# Reading an antibody's interface with a prophage protein

The target is a prophage protein from Enterobacteriaceae: MIVPVDAERDEQGYWTHPALSGSGCESAADFHDWLSSQGLQCFVMCMCDEAPELFSVRSGGEEPDARDWMPEPPDDDGWFLGSVHDTRYGPACYWLRHIRTG

The starting binder is an antibody Fv: VH: QVQLQQSGPRLVRPSQTLSLTCAISGDSVSEDNNIWSWIRQSPSRGLEWLGRTYYYSEWSNDYAVSVKSRITVNPDTSRNQFTLQLNSVTPEDTALYYCARSREPTTWGDVPGPYWGQGTLVTVSS VL: QSALTQPASVSGSPGQSITISCTGTSSTDLGNTYVSWYQQHPDKAPKVLLYETSIQYSGVSSRFSGSKSGNTASLTISGLQAEDQADYHCSSYTSSGQLVFGGGTKLTVL

Computed backbone of the complex, before any changes:
């Protein structure tokens, strides 16, 4: 059973949960299968949507990293951080939660 | 932020060609793993996927079996848009038409980003 | 005839949890493919709630969750609110790559 782990984000603000980095996931299909196998759901946040001010400050030719981004979990209980990582649209954050029936 | 803006005529006569345009901002029509689709909705058929275009080393199209003899979906990289052409329309093609973008992520960190246009009601009538 | 089967309607009271089902044909399509869920309010475009079965995107309430078991996918809405009253559609792919939708489920909040 995967449990929350305190994120020790690197100098650029990136981090991946040990259970995910140790899973061997590389492809998107691997990730989807991993979520299913662990009974997890995923909530995706993009820094460009959640903290657009961090993008506008750095639009002058350098892409921002995640160091100044402090993503908040969704409002409901049970969400824990799965990753903060770079994408072609800027940093993104995955929140994970064990699927609940009810 | 990705936005899709639709345009095109709202009345088309039977046997003519229905043509709609979807203009893209905040992304590129030629970006890898972006999938550009047309979907329509009518009371009798519900939501119905019509087809898609996407770039992966080269342009590809997939079309719904029900319309594949009449449909063309084309990208326009110079205007950053994509179009729907549906030939030989009948009143059965009357529907609310949507363009949509989805992503086919390749790595676990790729963020899917589905976005829909505002919809265009097209009536096929004499 | 829809390729995916959904109940025509479901209802619930504020604060309850409800589940909407989406079942493939006698084939194993849902067991071997991803399922997406859409919310549609009257006169609005569908809004993606979930895709690839259980992935939510920002701008969607975390009260929506999804799962799949065998040939049936489920959308669960916890803490039901009046604004959840809408039509809900599932979608998936056939083995030939055709995107198909369910017939839709009308959710009424009493």

Every structure and binding outcome here is a computer prediction, with no laboratory measurement behind it. Numbering runs sequentially along each chain, and binder residues are always marked heavy or light.

The site has three main parts. Heavy CDR-H3 places heavy Trp108 in a largely hydrophobic pocket that includes target Leu20, Phe31 and Tyr94. CDR-H1 and CDR-H3 both meet a loop carrying target Arg88 and Tyr89. Light CDR-L2 lies along the strand from target Gln41 to Cys46 and touches the helix bearing target His32.

Each mutant carries one or more swaps and is compared with the template, the best design so far.

## CDR-H3 and CDR-L2

What does heavy Gly109→Arg do?

Result: A predicted gain, and this mutant becomes the template. The glycine's backbone hydrogen bonds to target His85 and Tyr94 survive, and the new side chain rests against His85, which heavy Trp108 stops touching. Arginine's long stem probably offers packing that glycine cannot.

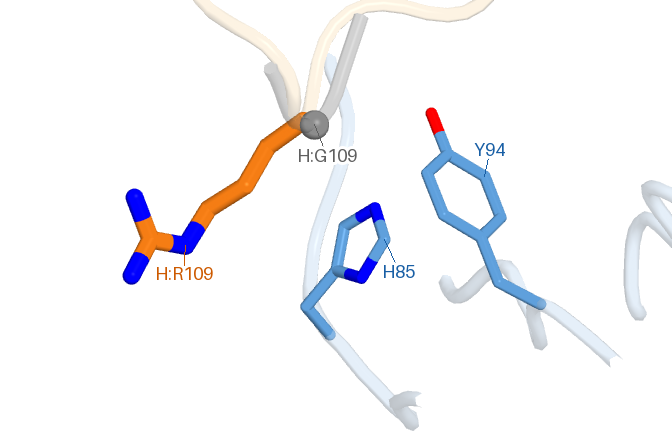
Heavy Gly109→Arg beside target His85 and Tyr94, with the old side chain in gray, the new one in orange and target residues in blue. The close-ups each come from a single predicted structure, whose polar contacts are dashed; a bond that most other predictions lack is treated as absent in the text.

What about heavy Glu104→Tyr with light Tyr57→Met?

Result: The pair is predicted to be strongly deleterious. In the template, heavy Glu104 has no consistent partner, while light Tyr57 lies against target Val44. The mutant cannot be placed reliably on the target. Losing the aromatic ring beside the strand may matter, but either swap could be responsible.

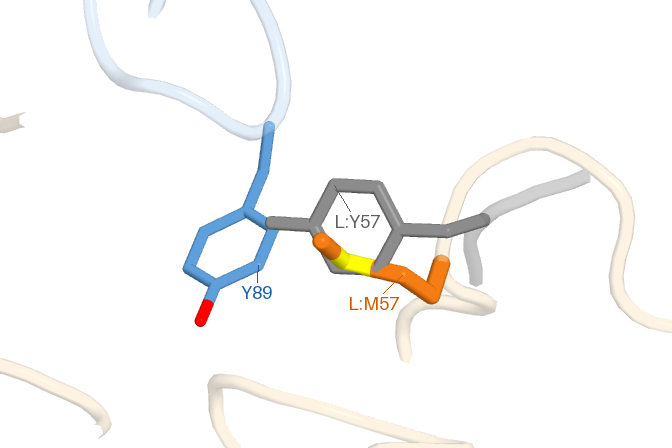
Light Tyr57→Met with target Tyr89, the template overlaid on the mutant.

How does light Ile55→Thr fare?

Result: A large predicted loss. The isoleucine nestles against target Phe31 and Leu35, and with threonine the binding position becomes uncertain. Both side chains branch near the backbone, but threonine is smaller and carries a hydroxyl, which likely suits this oily patch poorly.

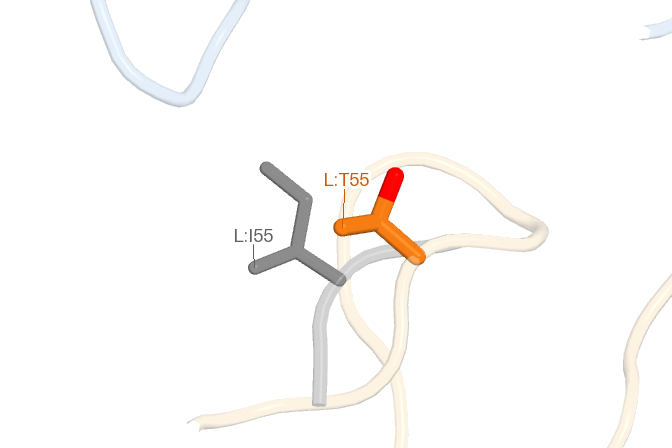
Light Ile55→Thr, with the template overlaid on the mutant.

## The target's Arg88 loop, pocket and strand

What happens with heavy Asn34→Glu and heavy Thr106→Met?

Result: Together they give a predicted loss. Heavy Asn34 only grazes target Tyr89, whereas glutamate hydrogen-bonds to it and forms a salt bridge with target Arg88. However, heavy Asp27 and heavy Arg103 give up their own hydrogen bonds to that tyrosine. Heavy Met106, like the threonine, merely skims target Glu26 to Ala28. An attractive new contact need not improve the whole interface.

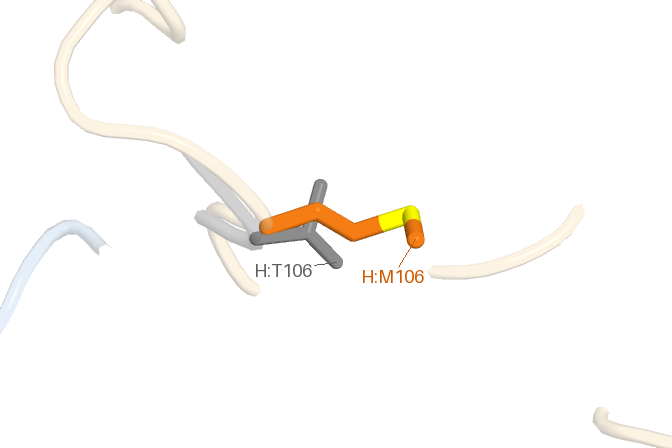
A close-up of heavy Thr106→Met.

What comes of combining heavy Trp108→Tyr, light Glu52→Tyr and light Ser58→Ile?

Result: A steep predicted loss, with no dependable model of the complex. In the template, heavy Trp108 fills the pocket, light Glu52 touches target His32, and light Ser58 hydrogen-bonds to target Val44 and Glu50. All these regions change at once, so the blame cannot be divided.

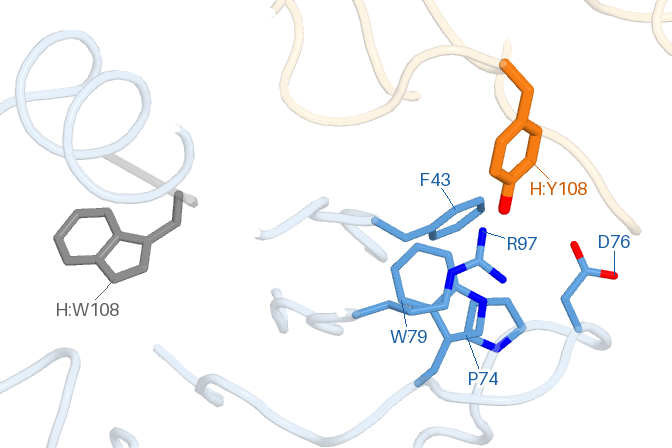
Heavy Trp108→Tyr with target Phe43, Pro74, Asp76, Trp79 and Arg97, the template overlaid on the mutant.

How about heavy Arg103→Tyr with light Gln56→Ile?

Result: This pair is predicted to be strongly beneficial and becomes the template. Heavy Arg103 contacts target Tyr89 but sits near the like charge of target Arg88. The neutral tyrosine lies against Arg88 instead, which may ease repulsion, although heavy Arg101 now comes close to that charge.

Light Ile56 keeps the glutamine's backbone hydrogen bonds to target Cys42 and Val44, and extends its packing from target Phe43 to Trp79 as well. A hydrocarbon side chain plausibly suits these aromatic rings, but neither swap can be credited alone.

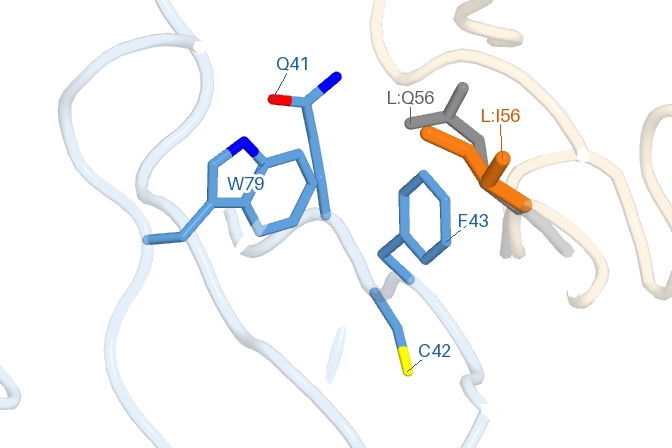
Light Gln56→Ile beside target Gln41, Cys42, Phe43 and Trp79.

What follows from heavy Asn34→Asp, heavy Thr106→Asp and light Thr53→Asp?

Result: A predicted gain, so all three join the template. Each old residue only brushes the target. Now heavy Asp34 forms a salt bridge with target Arg88 and a hydrogen bond to target Tyr89, heavy Asp106 bonds backbone to backbone with target Ala28, and light Asp53 touches and hydrogen-bonds to target His32. Heavy Glu34 makes the same loop contacts in an earlier, losing mutant, so the salt bridge alone may not explain the gain.

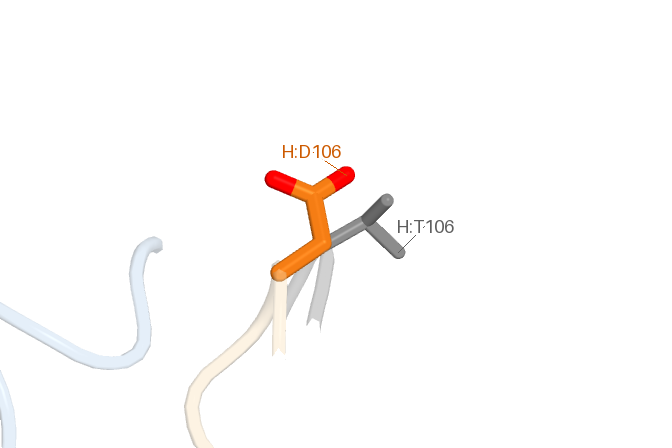
A close-up of heavy Thr106→Asp.

Where do heavy Asp32→Gly and heavy Gly113→Glu lead?

Result: The pair is predicted to be roughly neutral, and the template stays. Heavy position 32 loses a backbone hydrogen bond to target Arg88, while heavy position 113 goes from grazing target Tyr89 to leaning on it. These changes may offset each other, or neither may matter much.

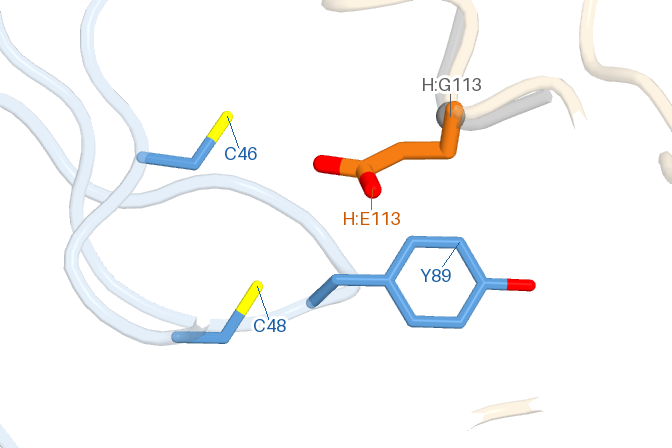
Heavy Gly113→Glu beside target Cys46, Cys48 and Tyr89.

## The CDR-H3 tip and its surroundings

What is the effect of heavy Thr107→Ile?

Result: The predicted loss is large, and the binder finds no convincing position. The threonine makes only glancing contact with target Glu26, Ser27 and Ala28, so contacts do not explain this. A bulkier, nonpolar side chain might disturb the loop that presents heavy Trp108.

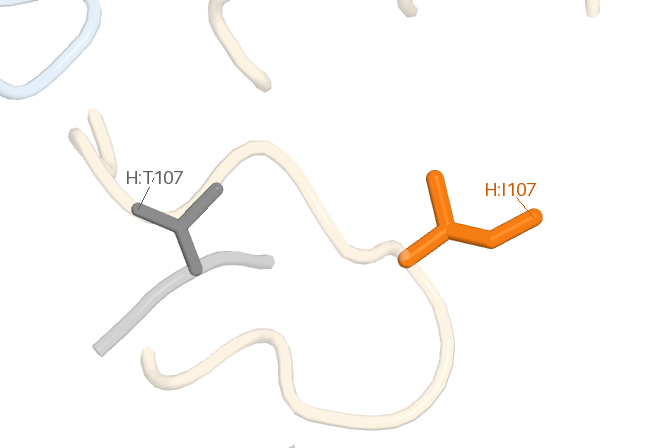
Heavy Thr107→Ile, with the template overlaid on the mutant.

How do heavy Asp34→Leu and heavy Trp108→His fare together?

Result: They are predicted to be highly deleterious. The binder sits differently, and neither new residue holds on to the target. Leucine cannot reproduce the polar bonds to target Arg88 and Tyr89, and histidine is probably too small and polar for the pocket. Either could drive the loss.

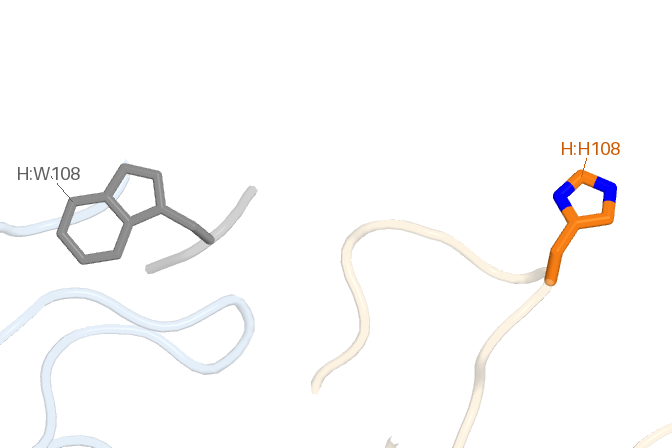
Heavy Trp108→His, with the template overlaid on the mutant.

What about heavy Arg101→Lys, heavy Pro112→Ile and light Ser58→Arg?

Result: This mutant shows a predicted loss. Heavy Lys101 hydrogen-bonds to target Tyr89 where the arginine rests against it, and heavy Ile112 loses the proline's faint contact with that ring. Light Arg58 gains a salt bridge to target Asp49 but lacks the serine's hydrogen bonds to the backbone of target Val44 and Cys46. Looser pairing with the strand is one possible cause.

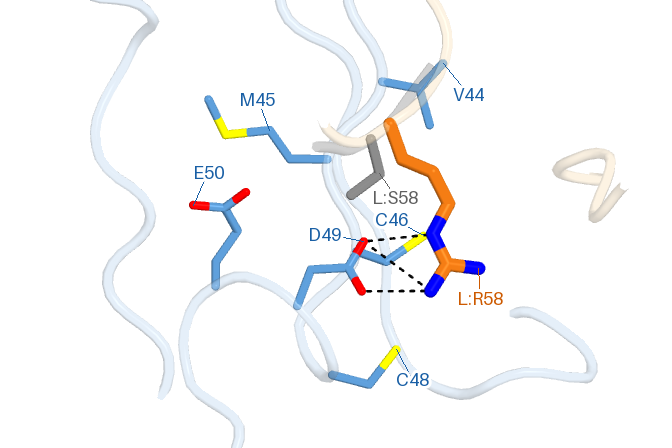
Light Ser58→Arg beside target Val44, Met45, Cys46 and Asp49.

What happens with heavy Asp34→Glu, heavy Trp108→Ala and light Ile56→Leu?

Result: A large predicted loss follows. Light Leu56 keeps the isoleucine's contacts, but heavy Glu34 lacks the salt bridge to target Arg88, and heavy Ala108 no longer engages the pocket. Heavy Arg109 and heavy Asp110 also lose their backbone hydrogen bonds to target Tyr94. The missing tryptophan is a likely contributor, though it is not isolated here.

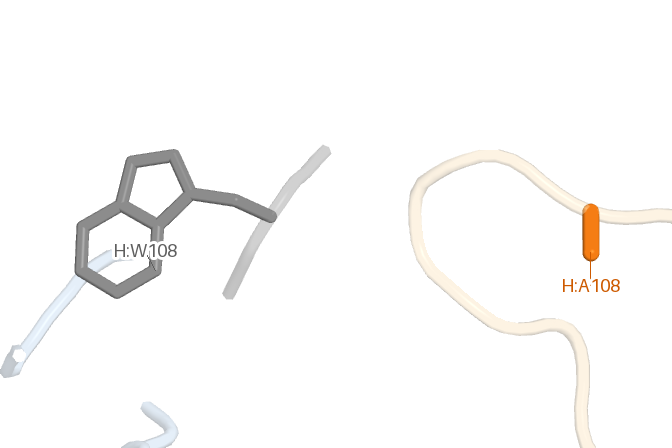
Heavy Trp108→Ala, with the template overlaid on the mutant.

What does heavy Arg109→Lys do?

Result: Predicted binding is essentially unchanged, and the template keeps arginine. Lysine makes the same backbone hydrogen bonds to target His85 and Tyr94 and also lies against the histidine. This suggests that what the two share, a long stem and a positive charge, matters more than arginine's particular tip.

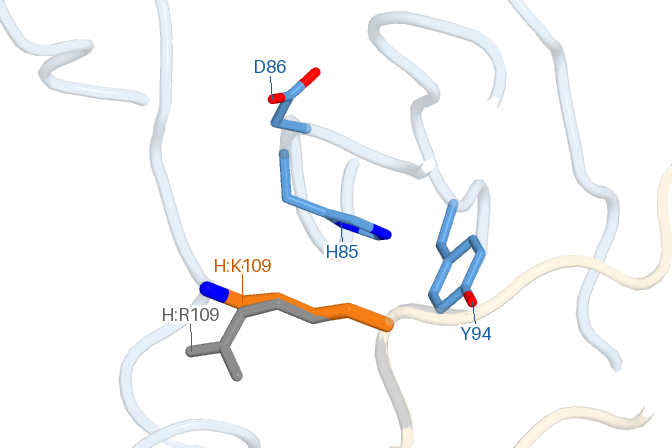
Heavy Arg109→Lys beside target His85, Asp86 and Tyr94.

How about heavy Thr107→Leu with heavy Trp108→Leu?

Result: The combination is predicted to be severely deleterious, and no trustworthy bound arrangement emerges. Leucine is hydrophobic, but it lacks the broad ring with which tryptophan reaches target Leu20, Phe31 and Tyr94. Heavy Thr107 only skirts the target, yet its similar swap to isoleucine is costly alone, so either change could suffice.

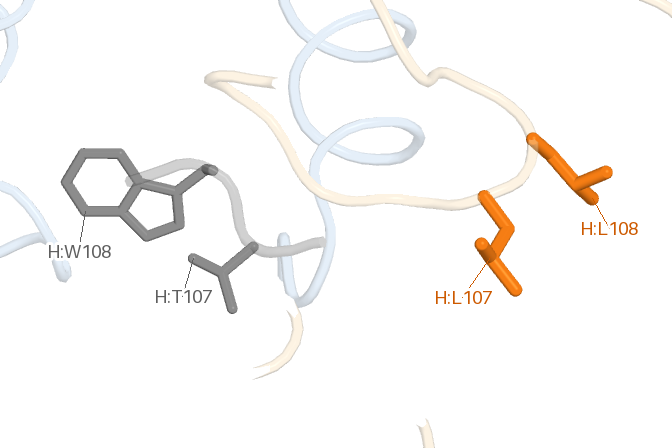
Heavy Trp108→Leu and heavy Thr107→Leu, with the template overlaid on the mutant.

## The light chain beside target Val44

What does light Ser58→Ile do by itself?

Result: It brings a large predicted loss. Isoleucine touches target Val44, Cys46 and Asp49, but the serine's hydrogen bonds to those residues vanish, including the backbone pairing with Val44. Arginine loses that pairing too, which suggests that this position needs a small, polar side chain to sit close to the strand.

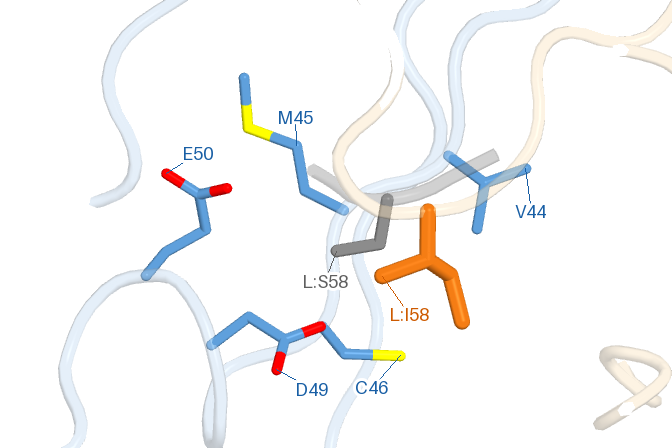
Light Ser58→Ile beside target Val44, Met45, Cys46, Asp49 and Glu50.

How does the framework swap light Tyr51→Glu fare?

Result: It is predicted to be strongly deleterious. The tyrosine covers target Val44, whereas glutamate only grazes target His32. Light Asp53 also loses its hydrogen bond to that histidine, and light Ile55 its contact with target Cys42. Trading an aromatic ring for a charge probably removes packing and unsettles the neighbouring CDR-L2.

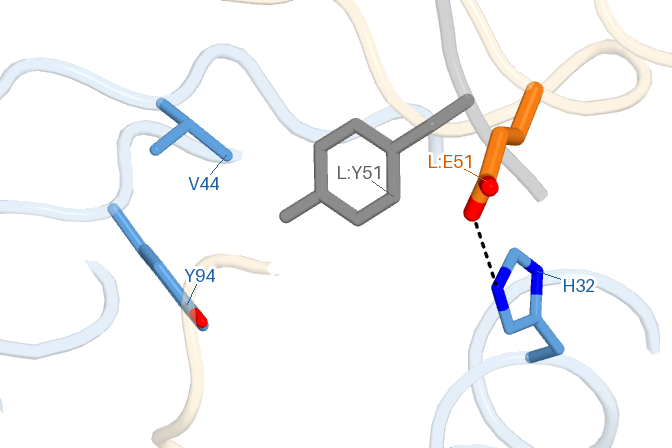
Light Tyr51→Glu beside target His32, Val44 and Tyr94.

## The whole interface

The best design overall is: VH: QVQLQQSGPRLVRPSQTLSLTCAISGDSVSEDNDIWSWIRQSPSRGLEWLGRTYYYSEWSNDYAVSVKSRITVNPDTSRNQFTLQLNSVTPEDTALYYCARSYEPDTWRDVPGPYWGQGTLVTVSS VL: QSALTQPASVSGSPGQSITISCTGTSSTDLGNTYVSWYQQHPDKAPKVLLYEDSIIYSGVSSRFSGSKSGNTASLTISGLQAEDQADYHCSSYTSSGQLVFGGGTKLTVL

It carries heavy Asn34→Asp, Arg103→Tyr, Thr106→Asp and Gly109→Arg, together with light Thr53→Asp and Gln56→Ile. Its predicted gain over the start is large, and its interface is modelled with confidence.

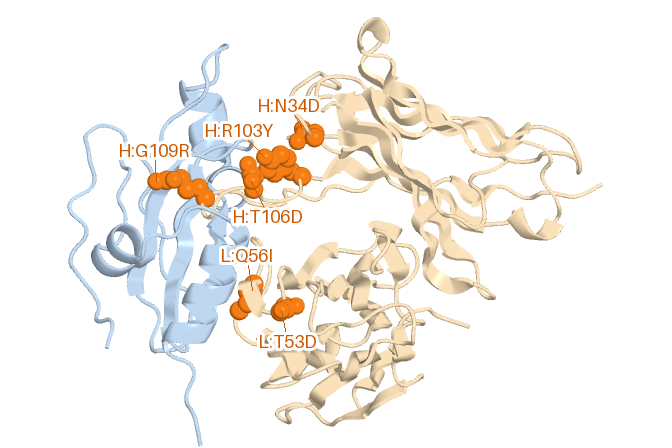
The whole final complex, with the target in pale blue, the binder in pale orange and the side chains that differ from the start as orange spheres.

At the pocket, the predictions favor tryptophan at heavy 108, flanked by threonine at heavy 107 and arginine or lysine at heavy 109. Every mutant lacking the tryptophan shows a large predicted loss, although each carries other swaps too.

Around target Arg88 and Tyr89, they favor aspartate at heavy 34 and tyrosine at heavy 103. Aspartate also appears to suit heavy 106, near target Ala28, and light 53, near target His32. All of these preferences come from combined swaps.

Along the strand and helix, they favor hydrophobic side chains at light 55 and 56, tyrosine at light 51, and a small, hydrogen-bonding serine at light 58. The clearest things to avoid are a smaller polar residue at light 55, an acid at light 51, and added hydrophobic bulk at light 58 or heavy 107.